The binder in this study covers a mostly helical patch of protein E6 from Taupapillomavirus, together with a neighbouring loop. The surface mixes aromatic and aliphatic side chains with charged ones and exposed backbone. Every structure and binding outcome here comes from computation, and none has been measured.

The target sequence is: MAAVAPSSIGDLSRFFGKPATDIRLDCIFCGNYLTNADKISFDWKALCVVWRVGVPFGVCTKCCEARAHEDCIKHTSCTLESDGVEAFTGKHLSLVPVRCRWCLGLLTCAEKEFSRLRRDPLFLVRKCWRGTCSACLCKQE

The starting design, a 70-residue minibinder, is: DERREELMEVVAKYEDRLEEAVRSGDYGEARRVLSEFVRDAREQGFSLREIQMGLMYLSKAERKMLAAQQ

This is the structural model for those sequences.
Amino acid sequence: MAAVAPSSIGDLSRFFGKPATDIRLDCIFCGNYLTNADKISFDWKALCVVWRVGVPFGVCTKCCEARAHEDCIKHTSCTLESDGVEAFTGKHLSLVPVRCRWCLGLLTCAEKEFSRLRRDPLFLVRKCWRGTCSACLCKQE
Amino acid sequence: DERREELMEVVAKYEDRLEEAVRSGDYGEARRVLSEFVRDAREQGFSLREIQMGLMYLSKAERKMLAAQQ
């Protein structure tokens, strides 16, 4: 039976039979090991491990934020408020995946409702929607 | 402060239901719970800022529930 490759650090922990703190995982961009804080952040953001030649890689928090920022600057094709996104996609916002423009964390349902109440802009970056998660609210000017 | 305690009483009414919706992957129910929270809080006279604080608390509860599913 073929095994599906682990995609989270929690999955790696189960796959290797080690606690997450013992998993040595390199950042695919900078090459440094993820700290334990990086590992917790990675899974809370619902980011996915990348496998290259049987070797797993993650993304550290610093590189994740740098790449999120670059993407927003270079690849935003439109900006809409929550109601506009719903009209554009034909779906309620709860069913539309939205990642944070600052950190790439996947927004919770409450964070999407919070964005609606604030009338926050949502950005179509490449083919994915970006908003602002609760942890990154201080970064909005 | 009395107003914050009143808000947290409203939040508590929805927290368990939200956590169960998230645990089961029922995002339609999560949407309904959050809409009900906002409506209830508005009916009780909470400001937009206070309602936003309640939503931040509920978001943290959502993330804790997702993390517990490891």
């Amino acid at each position: 039976m073929a095994a599906v490759a682990p995609s989270s650090i929690g999955d790696l922990s189960r796959f290797f039979g080690k606690p997450a703190t013992d998993i040595r995982l390199d950042c695919i961009f900078c090459g440094n090991y993820l700290t334990n804080a990086d590992k917790i952040s990675f899974d809370w953001k619902a980011l996915c491990v990348v496998w290259r030649v049987g070797v797993p890689f993650g993304v550290c928090t610093k590189c994740c934020e740098a790449r999120a920022h670059e993407d927003c600057i270079k690849h935003t094709s439109c900006t809409l408020e929550s109601d506009g996104v719903e009209a554009f996609t034909g779906k309620h916002l709860s069913l539309v995946p939205v990642r944070c423009r600052w950190c790439l964390g996947l927004l919770t349902c409450a964070e999407k409702e919070f964005s609606r109440l604030r009338r926050d802009p949502l950005f179509l970056v490449r083919k994915c929607w970006r908003g602002t998660c609760s942890a990154c609210l201080c970064k909005q000017e | 402060d009395e107003r914050r305690e009143e808000l947290m009483e409203v939040v508590a009414k929805y927290e368990d239901r939200l956590e169960e919706a998230v645990r089961s992957g029922d995002y339609g129910e999560a949407r309904r719970v959050l809409s009900e929270f906002v409506r209830d809080a508005r009916e009780q006279g909470f400001s937009l800022r206070e309602i936003q604080m309640g939503l931040m608390y509920l978001s943290k509860a959502e993330r804790k529930m997702l993390a517990a599913q490891q």

The binder's second and third helices face E6. Each round mutates the best design so far, called the template, and is judged against it. Mutations always refer to the binder.

## Round 1

What do p.Gln52Lys and p.Ser59Ala do together? Predicted affinity decreases sharply, and no reliable complex emerges. In the template's third helix, Gln52 rests on the target's Phe114 and Arg118, while Ser59 hydrogen-bonds to its Thr108 and Glu111. Alanine has no hydroxyl to make those bonds, a possible cause, though the pair does not isolate it.

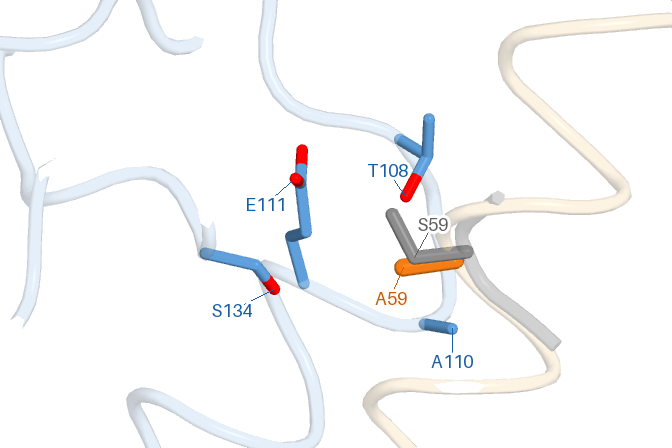
Position 59 with p.Ser59Ala near E6 Thr108 and Glu111, with the old side chain gray, the new one orange and target residues blue. In every panel, a dashed line is a polar contact in that particular model; the description keeps to bonds found in a majority of the models.

## Round 2

How does p.Gln52Lys fare alongside p.Ser35Arg? This is a far better predicted binder and becomes the template. Ser35, in the second helix, had no stable partner; arginine reaches the target's Glu113 for a salt bridge and lies against Arg116, despite their shared charge. Lys52 keeps the contact with E6 Phe114 and trades Arg118 for Leu137.

Either mutation could drive the gain. Since Lys52 is acceptable here, the alanine looks the likelier culprit in round 1.

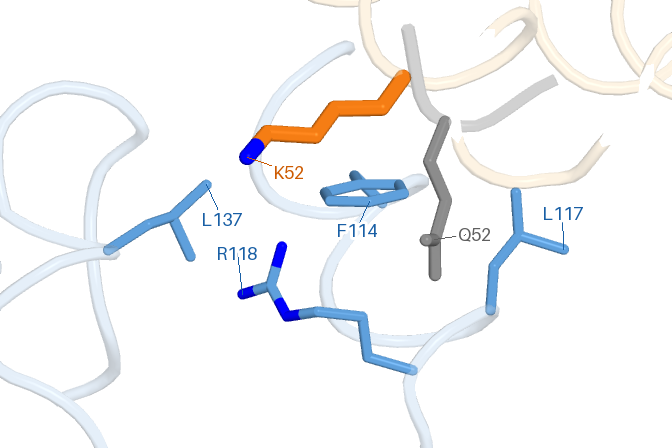
A close view of p.Gln52Lys with E6 Phe114, Arg118 and Leu137.

## Round 3

What follows from p.Lys52Phe, p.Leu58Asn and p.Ser59Tyr? The variant underperforms badly in silico, with no dependable placement on E6. Lys52 lay against the target's Phe114 and Leu137, Leu58 grazed Ala110, and Ser59 bonded to Thr108. Tyrosine may be too large for the serine's spot, but the other changes could also matter.

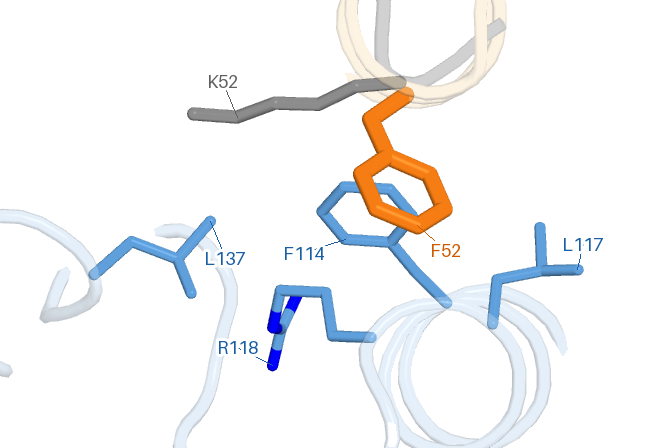
The p.Lys52Phe side chain, laid onto the template's pose, near E6 Phe114 and Leu137.

## Round 4

How does the second helix respond to p.Arg31Glu, p.Arg35Glu and p.Ala41Leu? Predicted affinity falls steeply, leaving the binding pose uncertain. Arg31 touched the target's His92 and Ser94, Arg35 paired with Glu113, and Ala41 had no lasting contact. Reversing the charges plausibly replaces attraction to E6 Glu113 with repulsion, although the leucine's effect is unknown.

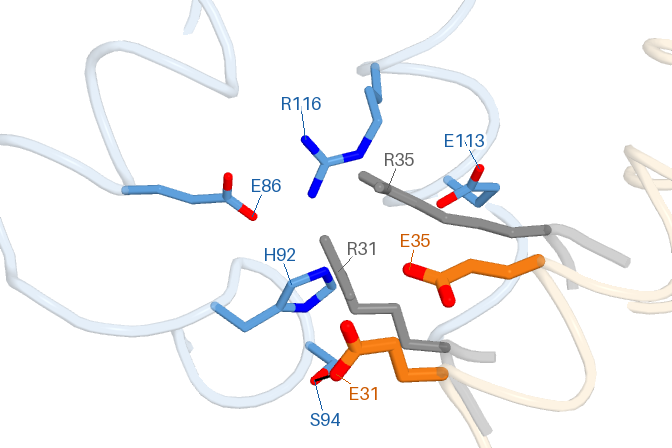
Mutations p.Arg31Glu and p.Arg35Glu with E6 His92, Ser94, Glu113 and Arg116.

## Round 5

What about p.Arg31Lys, p.Leu55Ile and p.Met56Tyr? The combination outperforms the template in silico and replaces it. Methionine 56 touched only the target's Ser134, whereas the broad tyrosine ring also reaches Trp44 and Ala135. Position 55 stays on E6 Phe114 and swaps Glu113 for Glu111. Position 31 leaves the target's His92 and Ser94 for Glu113 and Arg116.

The whole binder shifts, bringing its Val38 and Ile51 onto Phe114 and its Arg35 onto Leu117, while its Ala30 and Leu34 move off Cys109. Fuller burial of the phenylalanine may explain the gain, which no single mutation can claim.

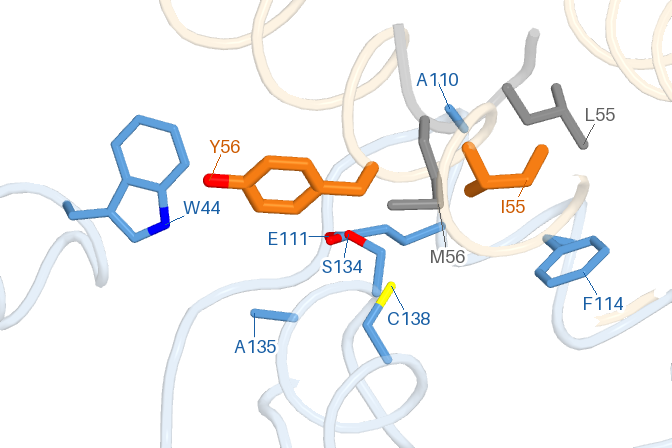
Mutations p.Leu55Ile and p.Met56Tyr among E6 Trp44, Glu111, Phe114, Ser134 and Ala135.

## Round 6

What does p.Arg35His do alone? Predicted affinity is essentially unchanged, so the template keeps arginine. Histidine still rests on the target's Leu117 and removes a positive charge from beside Arg116. In this pose, packing at position 35 seems to matter more than charge.

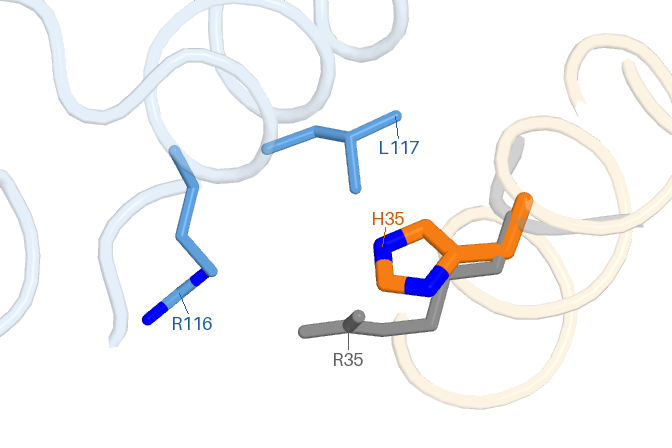
Position 35 with p.Arg35His beside E6 Arg116 and Leu117.

## Round 7

Where do p.Leu34Val, p.Tyr56Ile and p.Arg63Glu lead? They give a much poorer predicted binder with no trustworthy pose. Leu34 sat on the target's Ala110 and Glu113, and Tyr56 on Trp44, Ser134 and Ala135.

Arg63, late in the third helix, packed against E6 Trp44 and Thr108, hydrogen-bonded to the Leu106 backbone and formed a salt bridge with Glu111. Glutamate cannot donate that bond and would repel Glu111, making it a strong suspect.

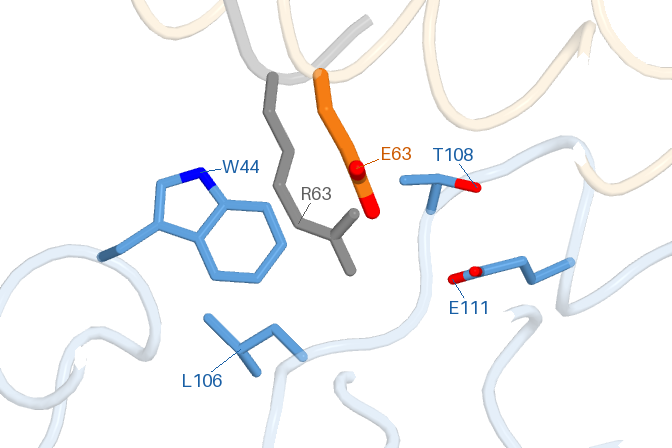
Mutation p.Arg63Glu near E6 Trp44, Leu106, Thr108 and Glu111.

## Round 8

What is the effect of p.Leu18Asp with p.Ile51Met? Predicted affinity decreases greatly. Position 51 loses its contact with the target's Phe114, and position 18, in the first helix, no longer brushes Ala110. The binder's Glu62 also loses its bond to the Ala110 backbone. A charge in place of Leu18 may disturb the binder's own core, though both mutations could contribute.

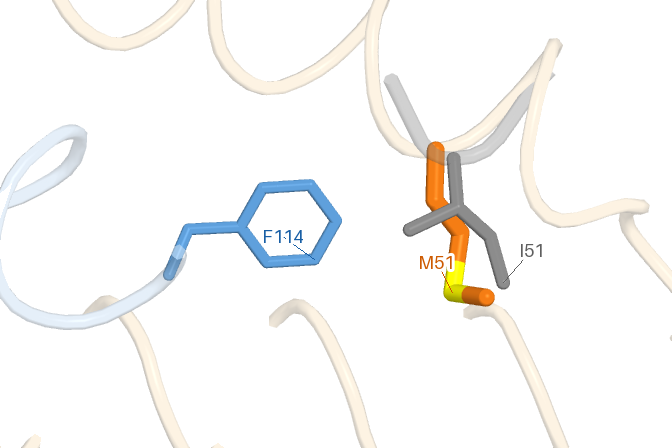
A close view of p.Ile51Met and E6 Phe114.

## Round 9

And p.Leu18Met by itself? It underperforms by a wide margin in silico. Both side chains only skim the target's Ala110. The binder's Lys31 leaves E6 Arg116, while Arg35 gains a salt bridge with Glu113. These contacts do not explain the drop; perhaps leucine's shape helps hold the binder's helices together.

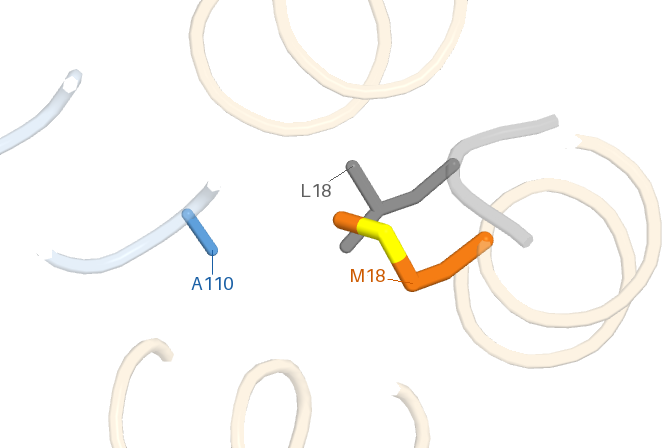
Mutation p.Leu18Met next to E6 Ala110.

## Round 10

How do p.Lys60Arg and p.Arg63Gly perform? The result is a far poorer predicted binder that cannot be placed with confidence. Lys60 lay against the target's Trp44, and arginine is a similar replacement. Glycine, however, removes all of Arg63's side-chain interactions and tends to loosen helices, so it is the more probable cause.

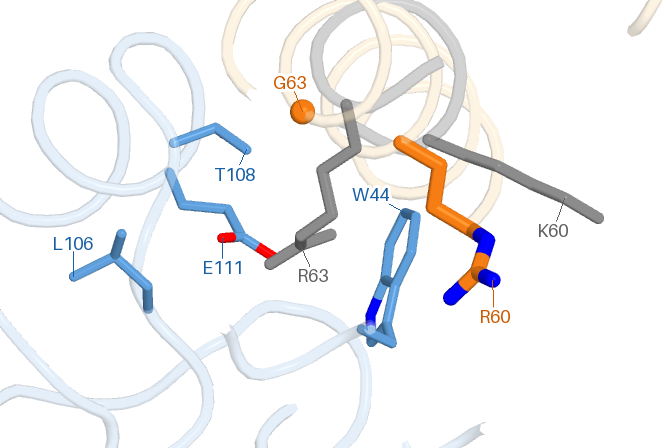
Mutations p.Lys60Arg and p.Arg63Gly with E6 Trp44, Leu106, Thr108 and Glu111.

## Round 11

What happens with p.Ala30Asn and p.Arg35Asn? Predicted affinity decreases. Asn35 retains the contact with the target's Leu117, and Asn30 lightly meets Ala110 as well as Cys109. The contacts offer no clear reason, but asparagine is a weak helix former, and both copies sit in the second helix.

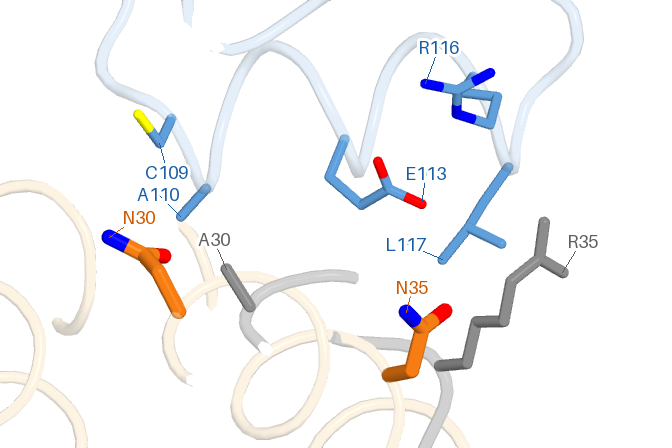
Mutations p.Ala30Asn and p.Arg35Asn near E6 Cys109, Ala110 and Leu117.

## Round 12

What comes of p.Arg35Tyr, p.Glu62Arg and p.Arg63Tyr? The design underperforms heavily in silico and finds no convincing pose. The template's Glu62 packs on the target's Thr108 and Cys109 and accepts hydrogen bonds from the backbone of Cys109 and Ala110. Arginine's side chain is a donor and cannot fill that role. Arg63's salt bridge is removed too, and position 35 changes beside E6 Leu117, so the cause may be shared.

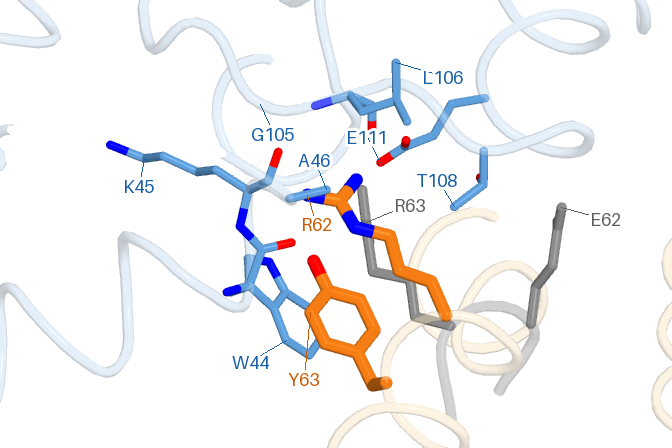
Mutations p.Glu62Arg and p.Arg63Tyr, laid onto the template's pose, near E6 Trp44, Thr108 and Glu111.

## Round 13

What does the single mutation p.Glu62Tyr show? Predicted affinity drops sharply, and the pose is again unresolved. Glutamate appears to cap the start of a target helix, where the backbone NH groups of Cys109 and Ala110 need partners. A bulky, neutral tyrosine is probably a poor substitute for that carboxylate.

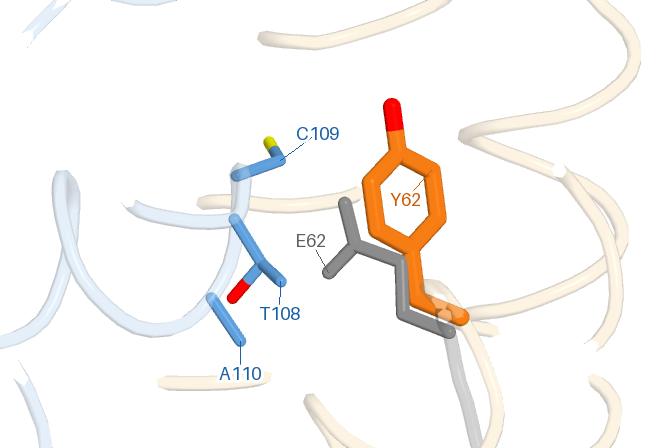
The p.Glu62Tyr side chain, laid onto the template's pose, beside E6 Thr108, Cys109 and Ala110.

## Round 14

How does p.Leu34Val do alone? It makes a better predicted binder and is carried forward as the template. Valine keeps the target's Ala110 and Glu113 and adds Phe114, while the binder's Ser59 gains a hydrogen bond to Glu111. The shorter side chain may let the helices settle closer. This also points to the mutations at 56 or 63 as the trouble in round 7.

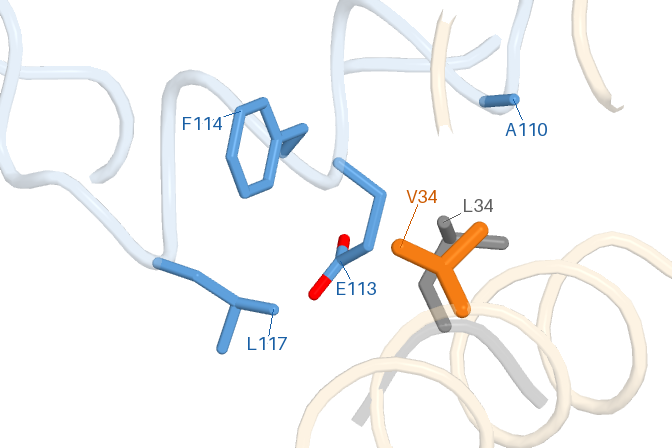
Mutation p.Leu34Val among E6 Ala110, Glu113 and Phe114.

## Round 15

What do p.Leu18His and p.Leu48Glu bring? Predicted affinity decreases substantially. Leu48 only grazed the target's Arg118, and glutamate forms a salt bridge with it. Yet the binder's Val22 leaves E6 Cys109, and Ser59 loses its bond to Glu111. His18 still just skims Ala110. Given round 9, replacing Leu18 may cost more than the bridge returns.

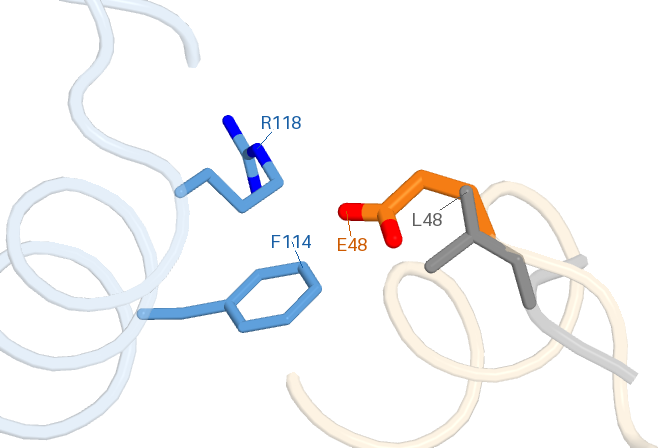
Mutation p.Leu48Glu with E6 Phe114 and Arg118.

## Round 16

How does p.Ile55Phe combine with p.Arg63Tyr? This variant is a much poorer predicted binder. Phenylalanine extends position 55's contacts from the target's Phe114 to Ala110, Glu111 and Ser134. Tyr63 keeps only E6 Trp44, giving up Thr108, the Leu106 hydrogen bond and the Glu111 salt bridge. Extra packing seemingly cannot replace those polar interactions, and the larger ring at 55 may itself crowd the site.

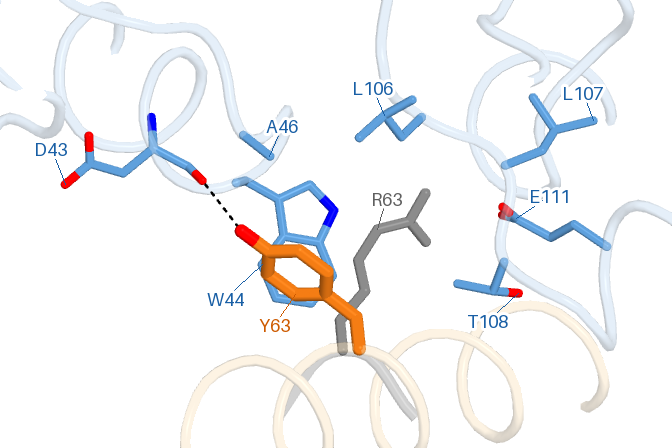
Mutation p.Arg63Tyr near E6 Trp44, Leu106, Thr108 and Glu111.

## Round 17

What results from p.Ile51Lys, p.Tyr56Val and p.Lys60Met? The trio underperforms in silico. Lys51 loses isoleucine's contact with the target's Phe114, and Val56 keeps Ser134 but no longer reaches Ala135. Met60 rests on E6 Trp44 as lysine did. Thinner packing is a reasonable explanation, along with the loss of the binder's Ser59 bond to Glu111.

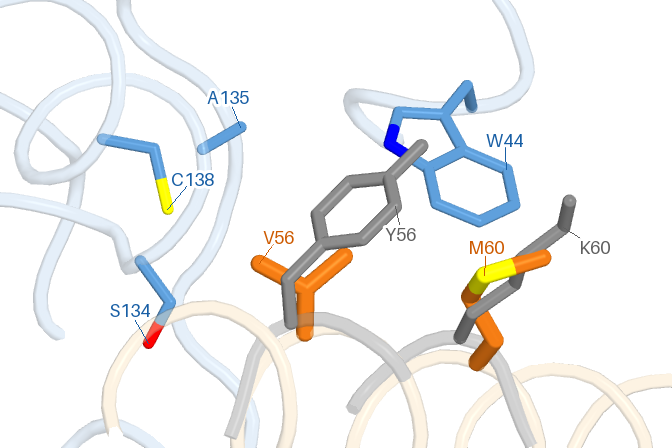
Mutations p.Tyr56Val and p.Lys60Met with E6 Trp44, Ser134 and Ala135.

## Round 18

What about p.Arg23Ala, p.Arg49Lys and p.Lys64Met? Predicted affinity holds about level, and the template stays. None of the original side chains has a steady partner on E6, and among the replacements only Lys49 brushes the target, at Glu141. These positions appear to lie outside the working interface.

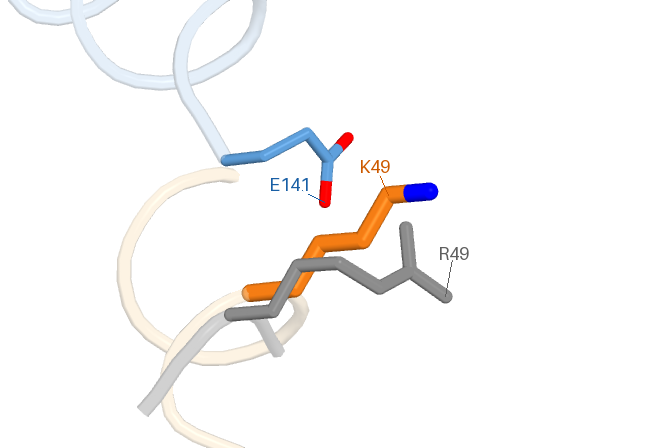
Mutation p.Arg49Lys near E6 Glu141.

## Round 19

How do p.Leu18His, p.Arg49Lys and p.Lys60Met fare together? They yield a poorer predicted binder. His18 now packs on the target's Ala110, Lys49 grazes Glu141 and Met60 stays on Trp44. However, the binder's Ser59 comes away from E6 Glu111, and its Met53 from Cys138. Lys49 was part of a neutral set in round 18, so suspicion falls on the other two.

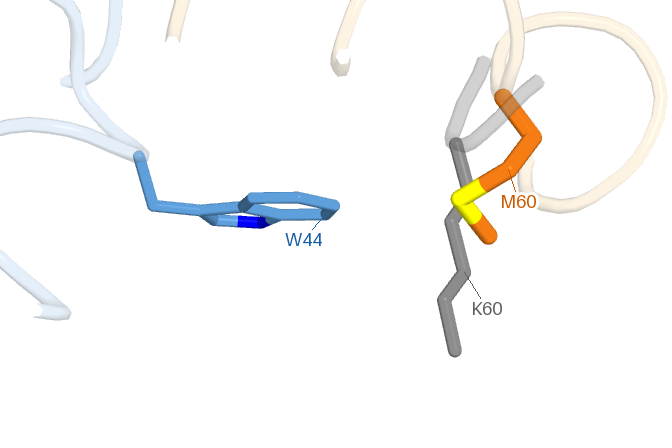
Mutation p.Lys60Met beside E6 Trp44.

## What this surface wants

The best design comes from round 14 and is a far better predicted binder than the start, with a confidently modelled interface. It carries p.Arg31Lys, p.Leu34Val, p.Ser35Arg, p.Gln52Lys, p.Leu55Ile and p.Met56Tyr.

Its sequence is: DERREELMEVVAKYEDRLEEAVRSGDYGEAKRVVREFVRDAREQGFSLREIKMGIYYLSKAERKMLAAQQ

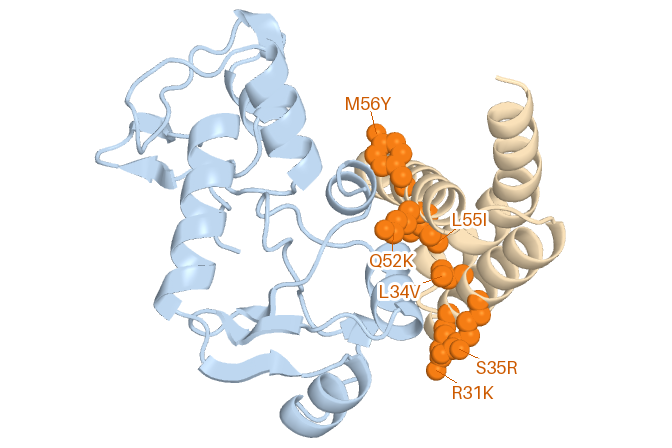
The final complex, with E6 pale blue, the binder pale orange and side chains that differ from the start as orange spheres.

The predictions favor a polar anchor in the binder's third helix. Glu62 accepts hydrogen bonds from the target's Cys109 and Ala110 backbone, the small Ser59 bonds to Thr108 and Glu111, and Arg63 links Trp44, Leu106 and Glu111. Every variant altering one of these is a much poorer predicted binder, although only position 62 is tested alone.

Around the target's Phe114, the predictions favor compact, branched hydrophobic residues at binder positions 34, 38, 51 and 55, joined by the long chain of Lys52. Tyr56 covers E6 Ser134 and Ala135, and position 35 accepts arginine or histidine against Leu117. Binder positions 23, 49 and 64 look tolerant.

The predictions argue against replacing the binder's Leu18, despite its slight contact with E6, and against acidic residues facing the target's Glu111 or Glu113. They also discourage trading the anchor's hydrogen bonds for aromatic bulk, or taking a new salt bridge alone as a sign of improvement.